A methionine on a helix of the target, a DUF1491 family protein from Alphaproteobacteria, lay among acidic residues and small alanines, with a patch of strands nearby. This site was faced by a 117-residue nanobody.

Target sequence: MSGSELKSEIWVKALLRTAQAHGAAGHVVRRGHGEAGAVLVKVARLDGTARLLVPARDGAGTRLFLDLTGKTAGPDEMSIDAYLAKRASQDDDIWIIEIEDKDGRSFISERVD

Starting nanobody: QVQLQESGGGLVEAGGSLRLSCLGSGLFSSFNNIGWFRQAPGKEREFVASINTGTGITNYADSVKGRFTISRDNAKNTVYLQMSSLKPEDTAVYYCAGQQSRYRFVWGQGTQVTVSS

This is the structural model for those sequences.
Amino acid sequence: MSGSELKSEIWVKALLRTAQAHGAAGHVVRRGHGEAGAVLVKVARLDGTARLLVPARDGAGTRLFLDLTGKTAGPDEMSIDAYLAKRASQDDDIWIIEIEDKDGRSFISERVD
Amino acid sequence: QVQLQESGGGLVEAGGSLRLSCLGSGLFSSFNNIGWFRQAPGKEREFVASINTGTGITNYADSVKGRFTISRDNAKNTVYLQMSSLKPEDTAVYYCAGQQSRYRFVWGQGTQVTVSS
């Protein structure tokens, strides 16, 4: 599923359905702008660690996600949560999505670097 | 609402030690995690250490492992950061944080630690 052309709300709903279909849980932690809000994804491993995945674009303008775990925040879950809380306080338009999966799967169809 | 107050900061020579304290005005049981973050001038605030209030499990940033120890005293409603083998790159304002939920944090006002070479 490509998220590059979809409204953010639709992309988020599709992600959460995909996670559920694979036996993982997913939540909208913070709702953002439905059409164009950036979607930040945390994947909680349920052991106190998590992944932090943020949207980006390559040189051709194609949407992808960057795995910033251990670079910007994490892998400890508290530091990822603190980063996301700060981003939310700075930008009312962003979405924060949490996927819960012990194997760290994000179910994002776009490239994750 | 619970408030957090840091103390114990100061000027210390490289290789030295300091103990920071974080006193809560209310029950720490309202937090899932309590931890320390730090921010050097012109840099983003970064994670240092945390302790889970239910399990007691601790976590540390790689840059401080083996040198810093987080602990708590529930009777005093206080969390400590014991810092040893301090380096000039540890210079920062240190903030205590309590996590009430994934999205909600309570922050102290910070205490300055300066490590001279």

All structures and binding outcomes here were computational estimates, and none was measured. Numbering ran sequentially along each chain, without an antibody scheme. Each candidate carried mutations in the nanobody and was compared with the template, the best design up to that point.

## Arginine at 103

The predicted consequence of p.Tyr103Arg, in CDR3, was preserved binding. Tyrosine had packed against the target's Val29, Arg30, Ala88 and Ile96. Arginine kept only Val29 and Arg30, bringing like charges together at no evident net cost. The template stayed.

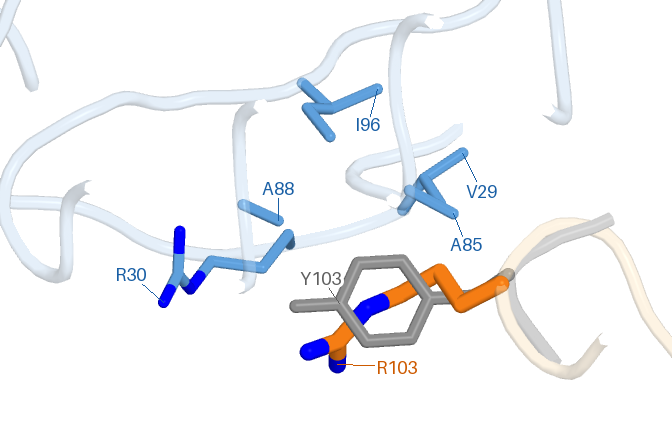
Binder p.Tyr103Arg beside target Val29, Arg30 and Ile96, with the old side chain gray, the new one orange and target residues blue. Throughout, dashed lines are the polar contacts of just the one model drawn; some don't hold up in repeat predictions, and the text doesn't count them.

## Aspartate at 33, tyrosine at 105

Introducing p.Asn33Asp in CDR1 and p.Phe105Tyr in CDR3 sharply decreased predicted affinity. Asn33 had rested on the target's methionine, Met78, and Phe105 on its Met78, Asp81, Ala82 and Ala85. No reliable complex emerged, and the pair was discarded with neither mutation singled out.

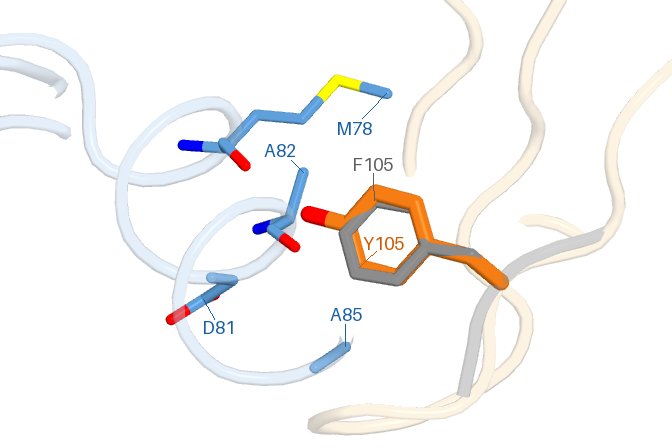
Binder p.Phe105Tyr, laid onto the template's pose, near target Met78, Asp81, Ala82 and Ala85.

## Lysine at 34, histidine at 105

For p.Ile34Lys in CDR1 with p.Phe105His, the model indicated impaired binding. Residue 34 only grazed the target's Met78, before and after, while the smaller, more polar histidine lost target Ala85. The framework also lost Phe37's contact with target Ala82 and Glu44's salt bridge to target Lys86. Neither mutation was kept.

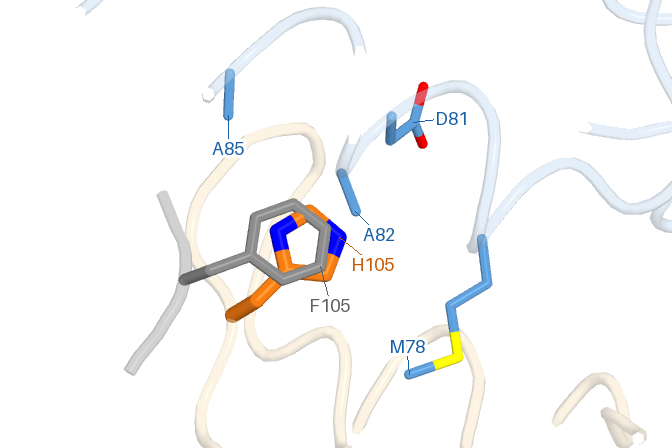
Binder p.Phe105His against target Met78, Asp81, Ala82 and Ala85.

## Tyrosine at 105

The p.Phe105Tyr variant was judged a greatly impaired binder in the prediction and was dropped. With no dependable pose, new contacts could not be read, but the added hydroxyl presumably lacked room or a partner against the target helix. This mutation alone sufficed to account for the earlier loss alongside p.Asn33Asp.

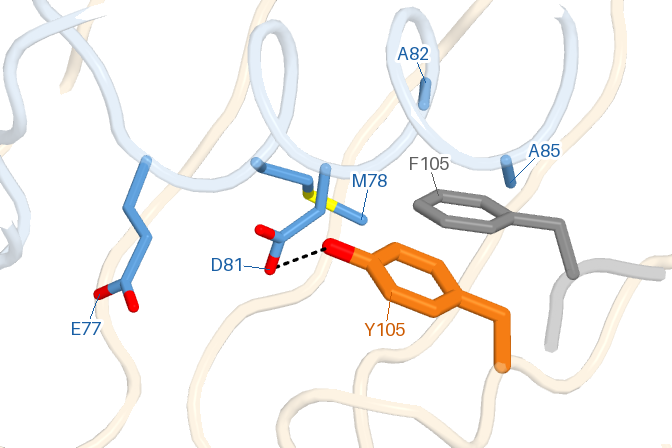
Binder p.Phe105Tyr near target Met78, Asp81, Ala82 and Ala85.

## Valine at 105

The mutation p.Phe105Val made predicted binding weaker. Valine reached the target's Ala82 and Ala85 but no longer Met78 or Asp81, suggesting that hydrophobicity without reach was insufficient. Elsewhere, binder Ser50 gained contact with Met78 as Asn33 lost it, and the Glu44 salt bridge disappeared. Phenylalanine stayed.

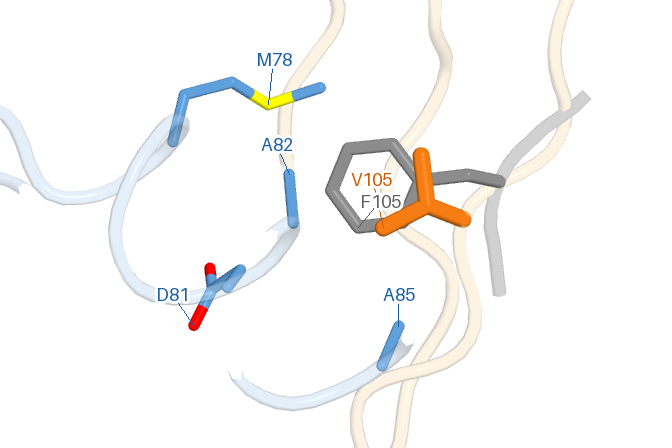
Binder p.Phe105Val facing target Met78, Asp81, Ala82 and Ala85.

## Leucine at 97

The computed consequence of p.Ala97Leu, at the base of CDR3, was weakened binding. Leucine packed on the target's Met78, which alanine had only brushed, but binder Phe105 lost its own contact there. The two apparently competed for space, and alanine was retained.

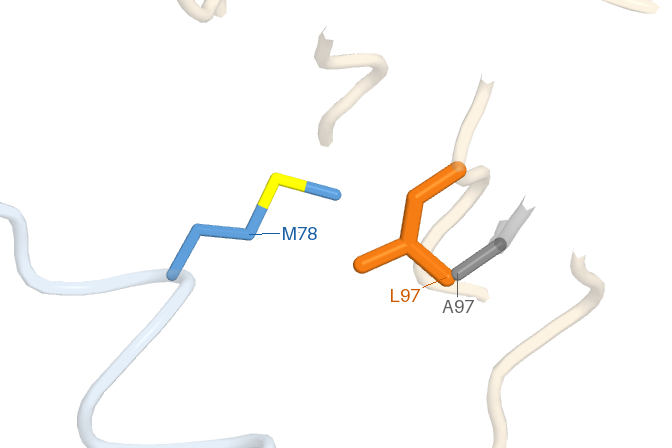
Binder p.Ala97Leu beside target Met78.

## Arginine at 35, valine at 105

Introducing p.Gly35Arg in CDR1 with p.Phe105Val greatly lowered predicted affinity. Gly35 had lain just within reach of the target's Met78, and the variant found no convincing pose. Valine alone had cost less, so the bulky arginine probably added to the damage. Both were set aside.

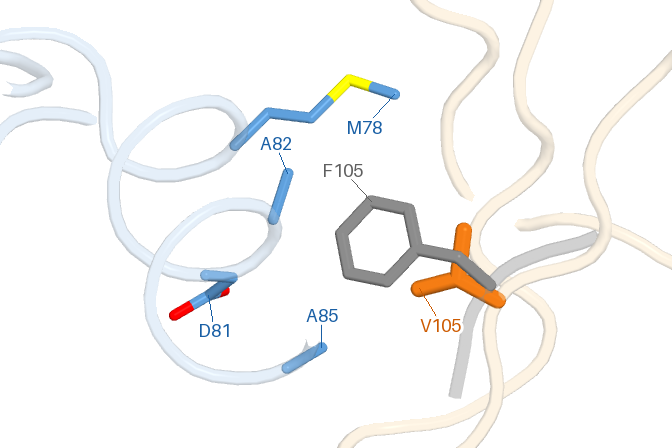
Binder p.Phe105Val, overlaid on the template's pose, near target Met78, Asp81, Ala82 and Ala85.

## Valine at 35

Modelling of p.Gly35Val gave severely impaired binding, and glycine stayed. Its faint contact with the target's Met78 gave way to a complex that could not be placed with confidence. The absence of a side chain may have left room for the methionine, or suited the nanobody's own fold.

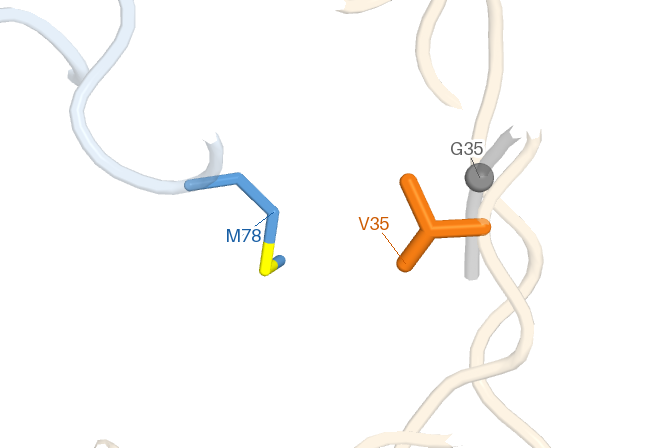
Binder p.Gly35Val next to target Met78.

## Histidine at 50, aspartate at 105

The candidate bearing p.Ser50His in CDR2 and p.Phe105Asp was predicted to be a far poorer binder and was rejected. Ser50 had skirted the target's Met78, and the variant had no trustworthy pose. Histidine could have crowded Met78, and aspartate could have repelled target Asp81, but their effects were not separated.

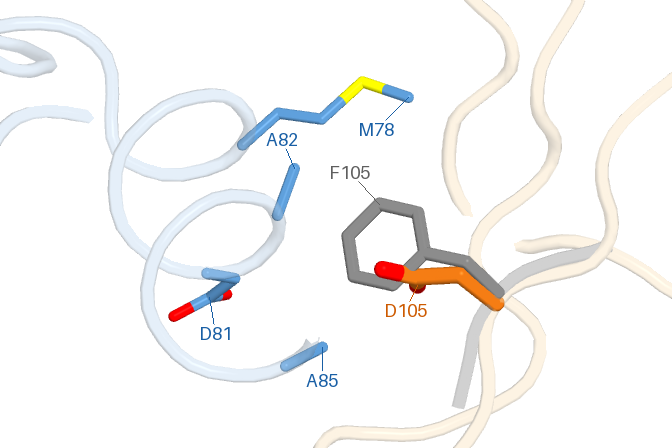
Binder p.Phe105Asp, superposed on the template's pose, near target Met78, Asp81, Ala82 and Ala85.

## Tryptophan at 103

With p.Tyr103Trp, predicted binding was essentially no different. The larger ring kept the target's Val29 and Ile96 and exchanged Arg30 and Ala88 for Leu84 and Ala85. The trade was apparently even, and the template stood.

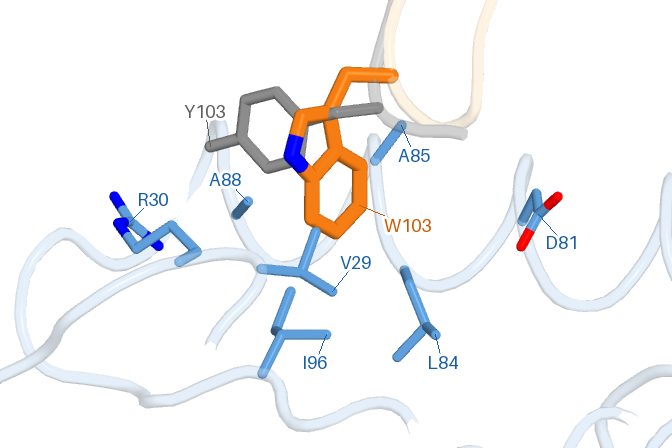
Binder p.Tyr103Trp among target Val29, Arg30, Leu84, Ala85 and Ile96.

## Threonine at 50

The expected consequence of p.Ser50Thr was weaker binding. The extra methyl group turned a marginal touch on the target's Met78 into packing, while binder Arg102 stopped packing on target Glu98. Added bulk beside the methionine may have shifted the nanobody, and serine was kept.

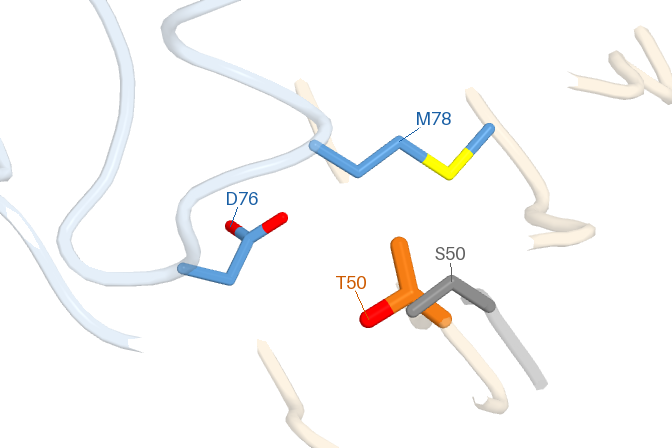
Binder p.Ser50Thr near target Asp76 and Met78.

## Leucine at 34

Introducing p.Ile34Leu left predicted affinity about unchanged. Both isomers scarcely met the target's Met78, as suited a position that usually points into the nanobody core. Binder Ser50 gained packing on Met78, but the template was not replaced.

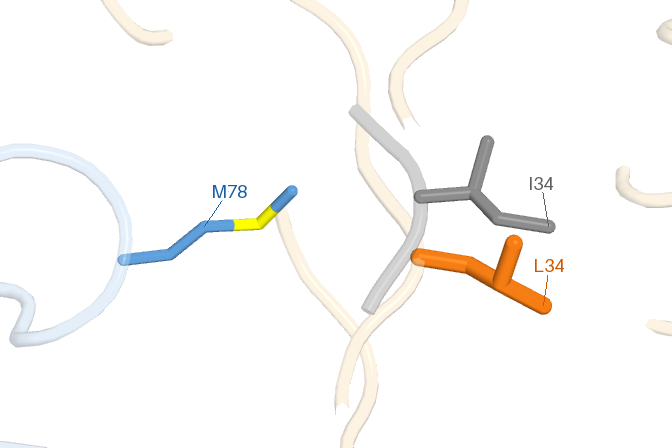
Binder p.Ile34Leu near target Met78.

## Lysine at 102, leucine at 105

The model returned impaired binding for the CDR3 pair p.Arg102Lys and p.Phe105Leu, which was not adopted. Lysine preserved arginine's salt bridges to the target's Glu98 and Glu100, whereas leucine held only Ala82 on the helix. Binder Gln99 also lost target Met78, and Tyr103 lost target Ile96. Leucine was the likelier cause, though it was not tested alone.

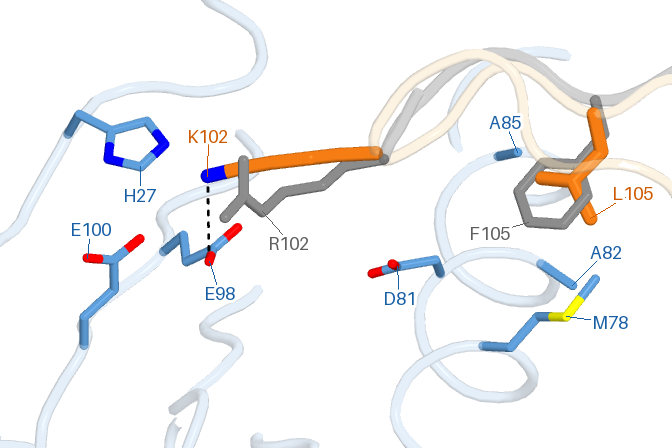
Binder p.Arg102Lys and p.Phe105Leu with target Met78, Ala82, Glu98 and Glu100.

## Arginines at 33 and 57

The variant combining p.Asn33Arg with p.Ile57Arg in CDR2 was predicted to be an improved binder and became the template. Arg33 kept asparagine's contact with the target's Met78, packed on Glu77 and formed salt bridges with Glu77 and Asp81. Arg57 brushed target Asp47 and Gly48, where isoleucine had made no steady contact. Positive charge plausibly suited this acidic surface, although neither arginine could be credited individually.

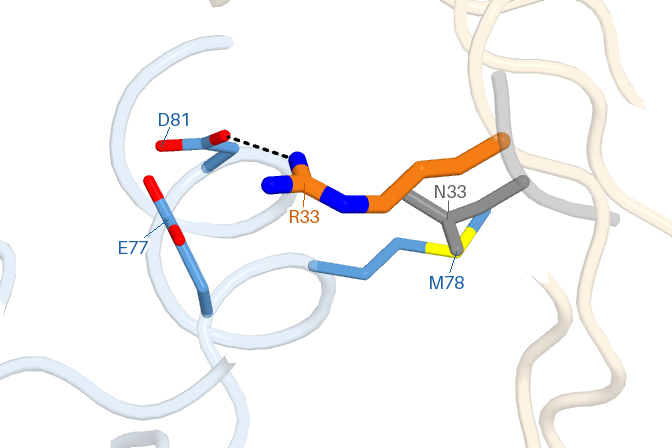
Binder p.Asn33Arg with target Glu77, Met78 and Asp81.

## Leucine at 103

The mutation p.Tyr103Leu made predicted binding much stronger and was carried forward. In the two-arginine template, tyrosine had touched the target's Val29, Arg30 and Ala85, and leucine added Leu84 and Ile96. A compact aliphatic group probably fitted better between helix and strands. Tryptophan had reached similar residues on the earlier template without benefit, so contacts alone did not explain the gain.

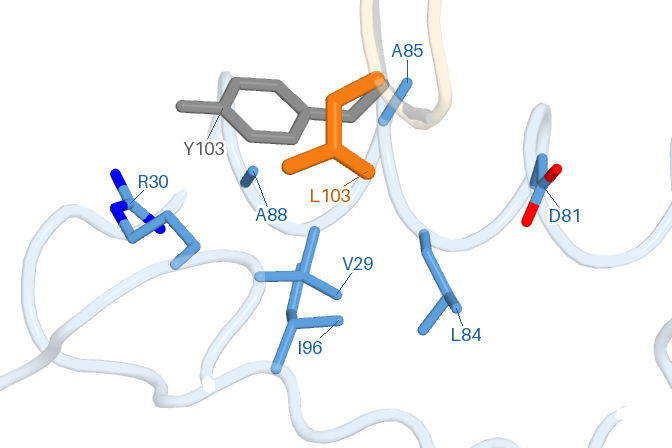
Binder p.Tyr103Leu among target Val29, Arg30, Leu84, Ala85 and Ile96.

## Leucine at 28, lysine at 102

The modelled consequence of p.Phe28Leu in CDR1 with p.Arg102Lys was preserved binding. Residue 28 made no lasting target contact in either form. Lysine lost arginine's hydrogen bond to the target's His27 and its salt bridge to Glu100, but kept Val29 packing and the Glu98 bridge, which seemingly sufficed. The template was unchanged.

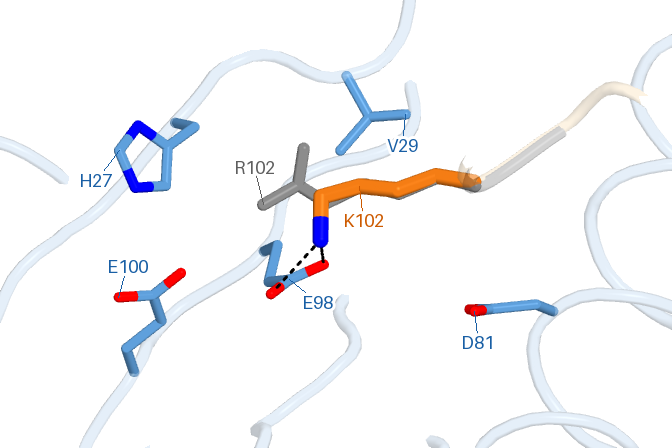
Binder p.Arg102Lys near target His27, Val29, Glu98 and Glu100.

## Leucine at 31

Introducing p.Phe31Leu into CDR1 left computed affinity much the same. Neither side chain steadily touched the target, and binder Phe37 lost contact with target Met78 at no apparent cost. The mutation was not retained.

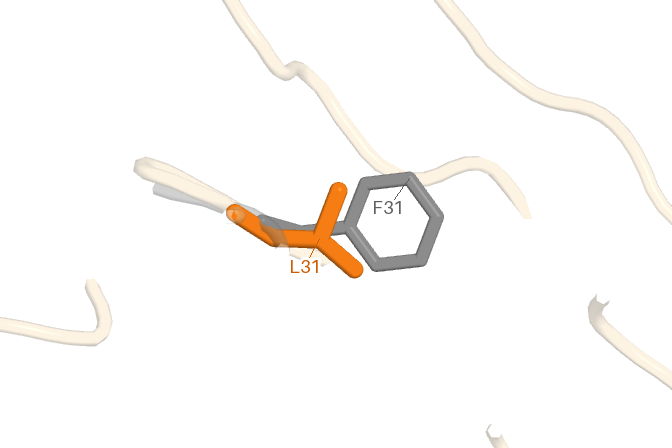
Binder p.Phe31Leu, with no target residue close enough to be drawn.

## What the site favored

The best design combined p.Asn33Arg, p.Ile57Arg and p.Tyr103Leu. It had a confidently modelled interface and was predicted to bind far better than the starting nanobody.

Final nanobody: QVQLQESGGGLVEAGGSLRLSCLGSGLFSSFNRIGWFRQAPGKEREFVASINTGTGRTNYADSVKGRFTISRDNAKNTVYLQMSSLKPEDTAVYYCAGQQSRLRFVWGQGTQVTVSS

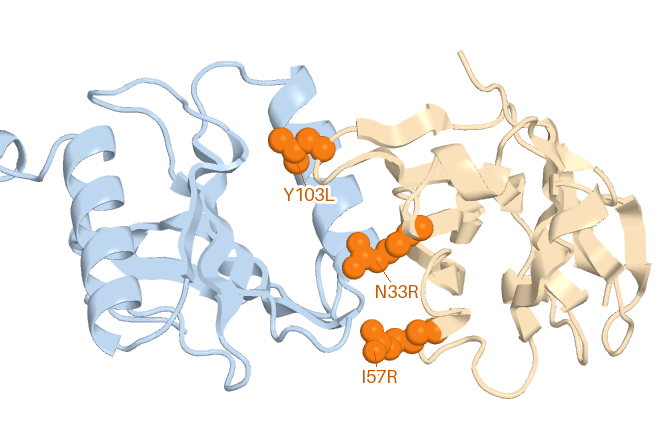
The final complex, with the target pale blue, the binder pale orange and side chains that differ from the start as orange spheres.

The predictions favored hydrophobic packing bordered by complementary charges. Binder Phe105 lay across the target's Met78, Asp81, Ala82 and Ala85, and every candidate that replaced it fared worse. Framework Phe37 and Phe47 covered more of the helix and the adjoining loop. Leucine was the favored side chain at 103, against target Val29, Leu84, Ala85 and Ile96.

Around this core, the predictions favored the arginine pair, with Arg33 at target Glu77 and Asp81 and Arg57 at Asp47. A basic residue at binder position 102 met target Glu98, and binder Glu44 paired with Lys86. Binder Ser50 and Asn59 hydrogen-bonded to target Asp76, and Gln99 to Asp81.

The predictions argued against shortening Phe105, making it more polar, or enlarging binder Gly35, Ser50 or Ala97. The target's Met78 appeared to need room from these small residues as much as it needed contact from the large ones.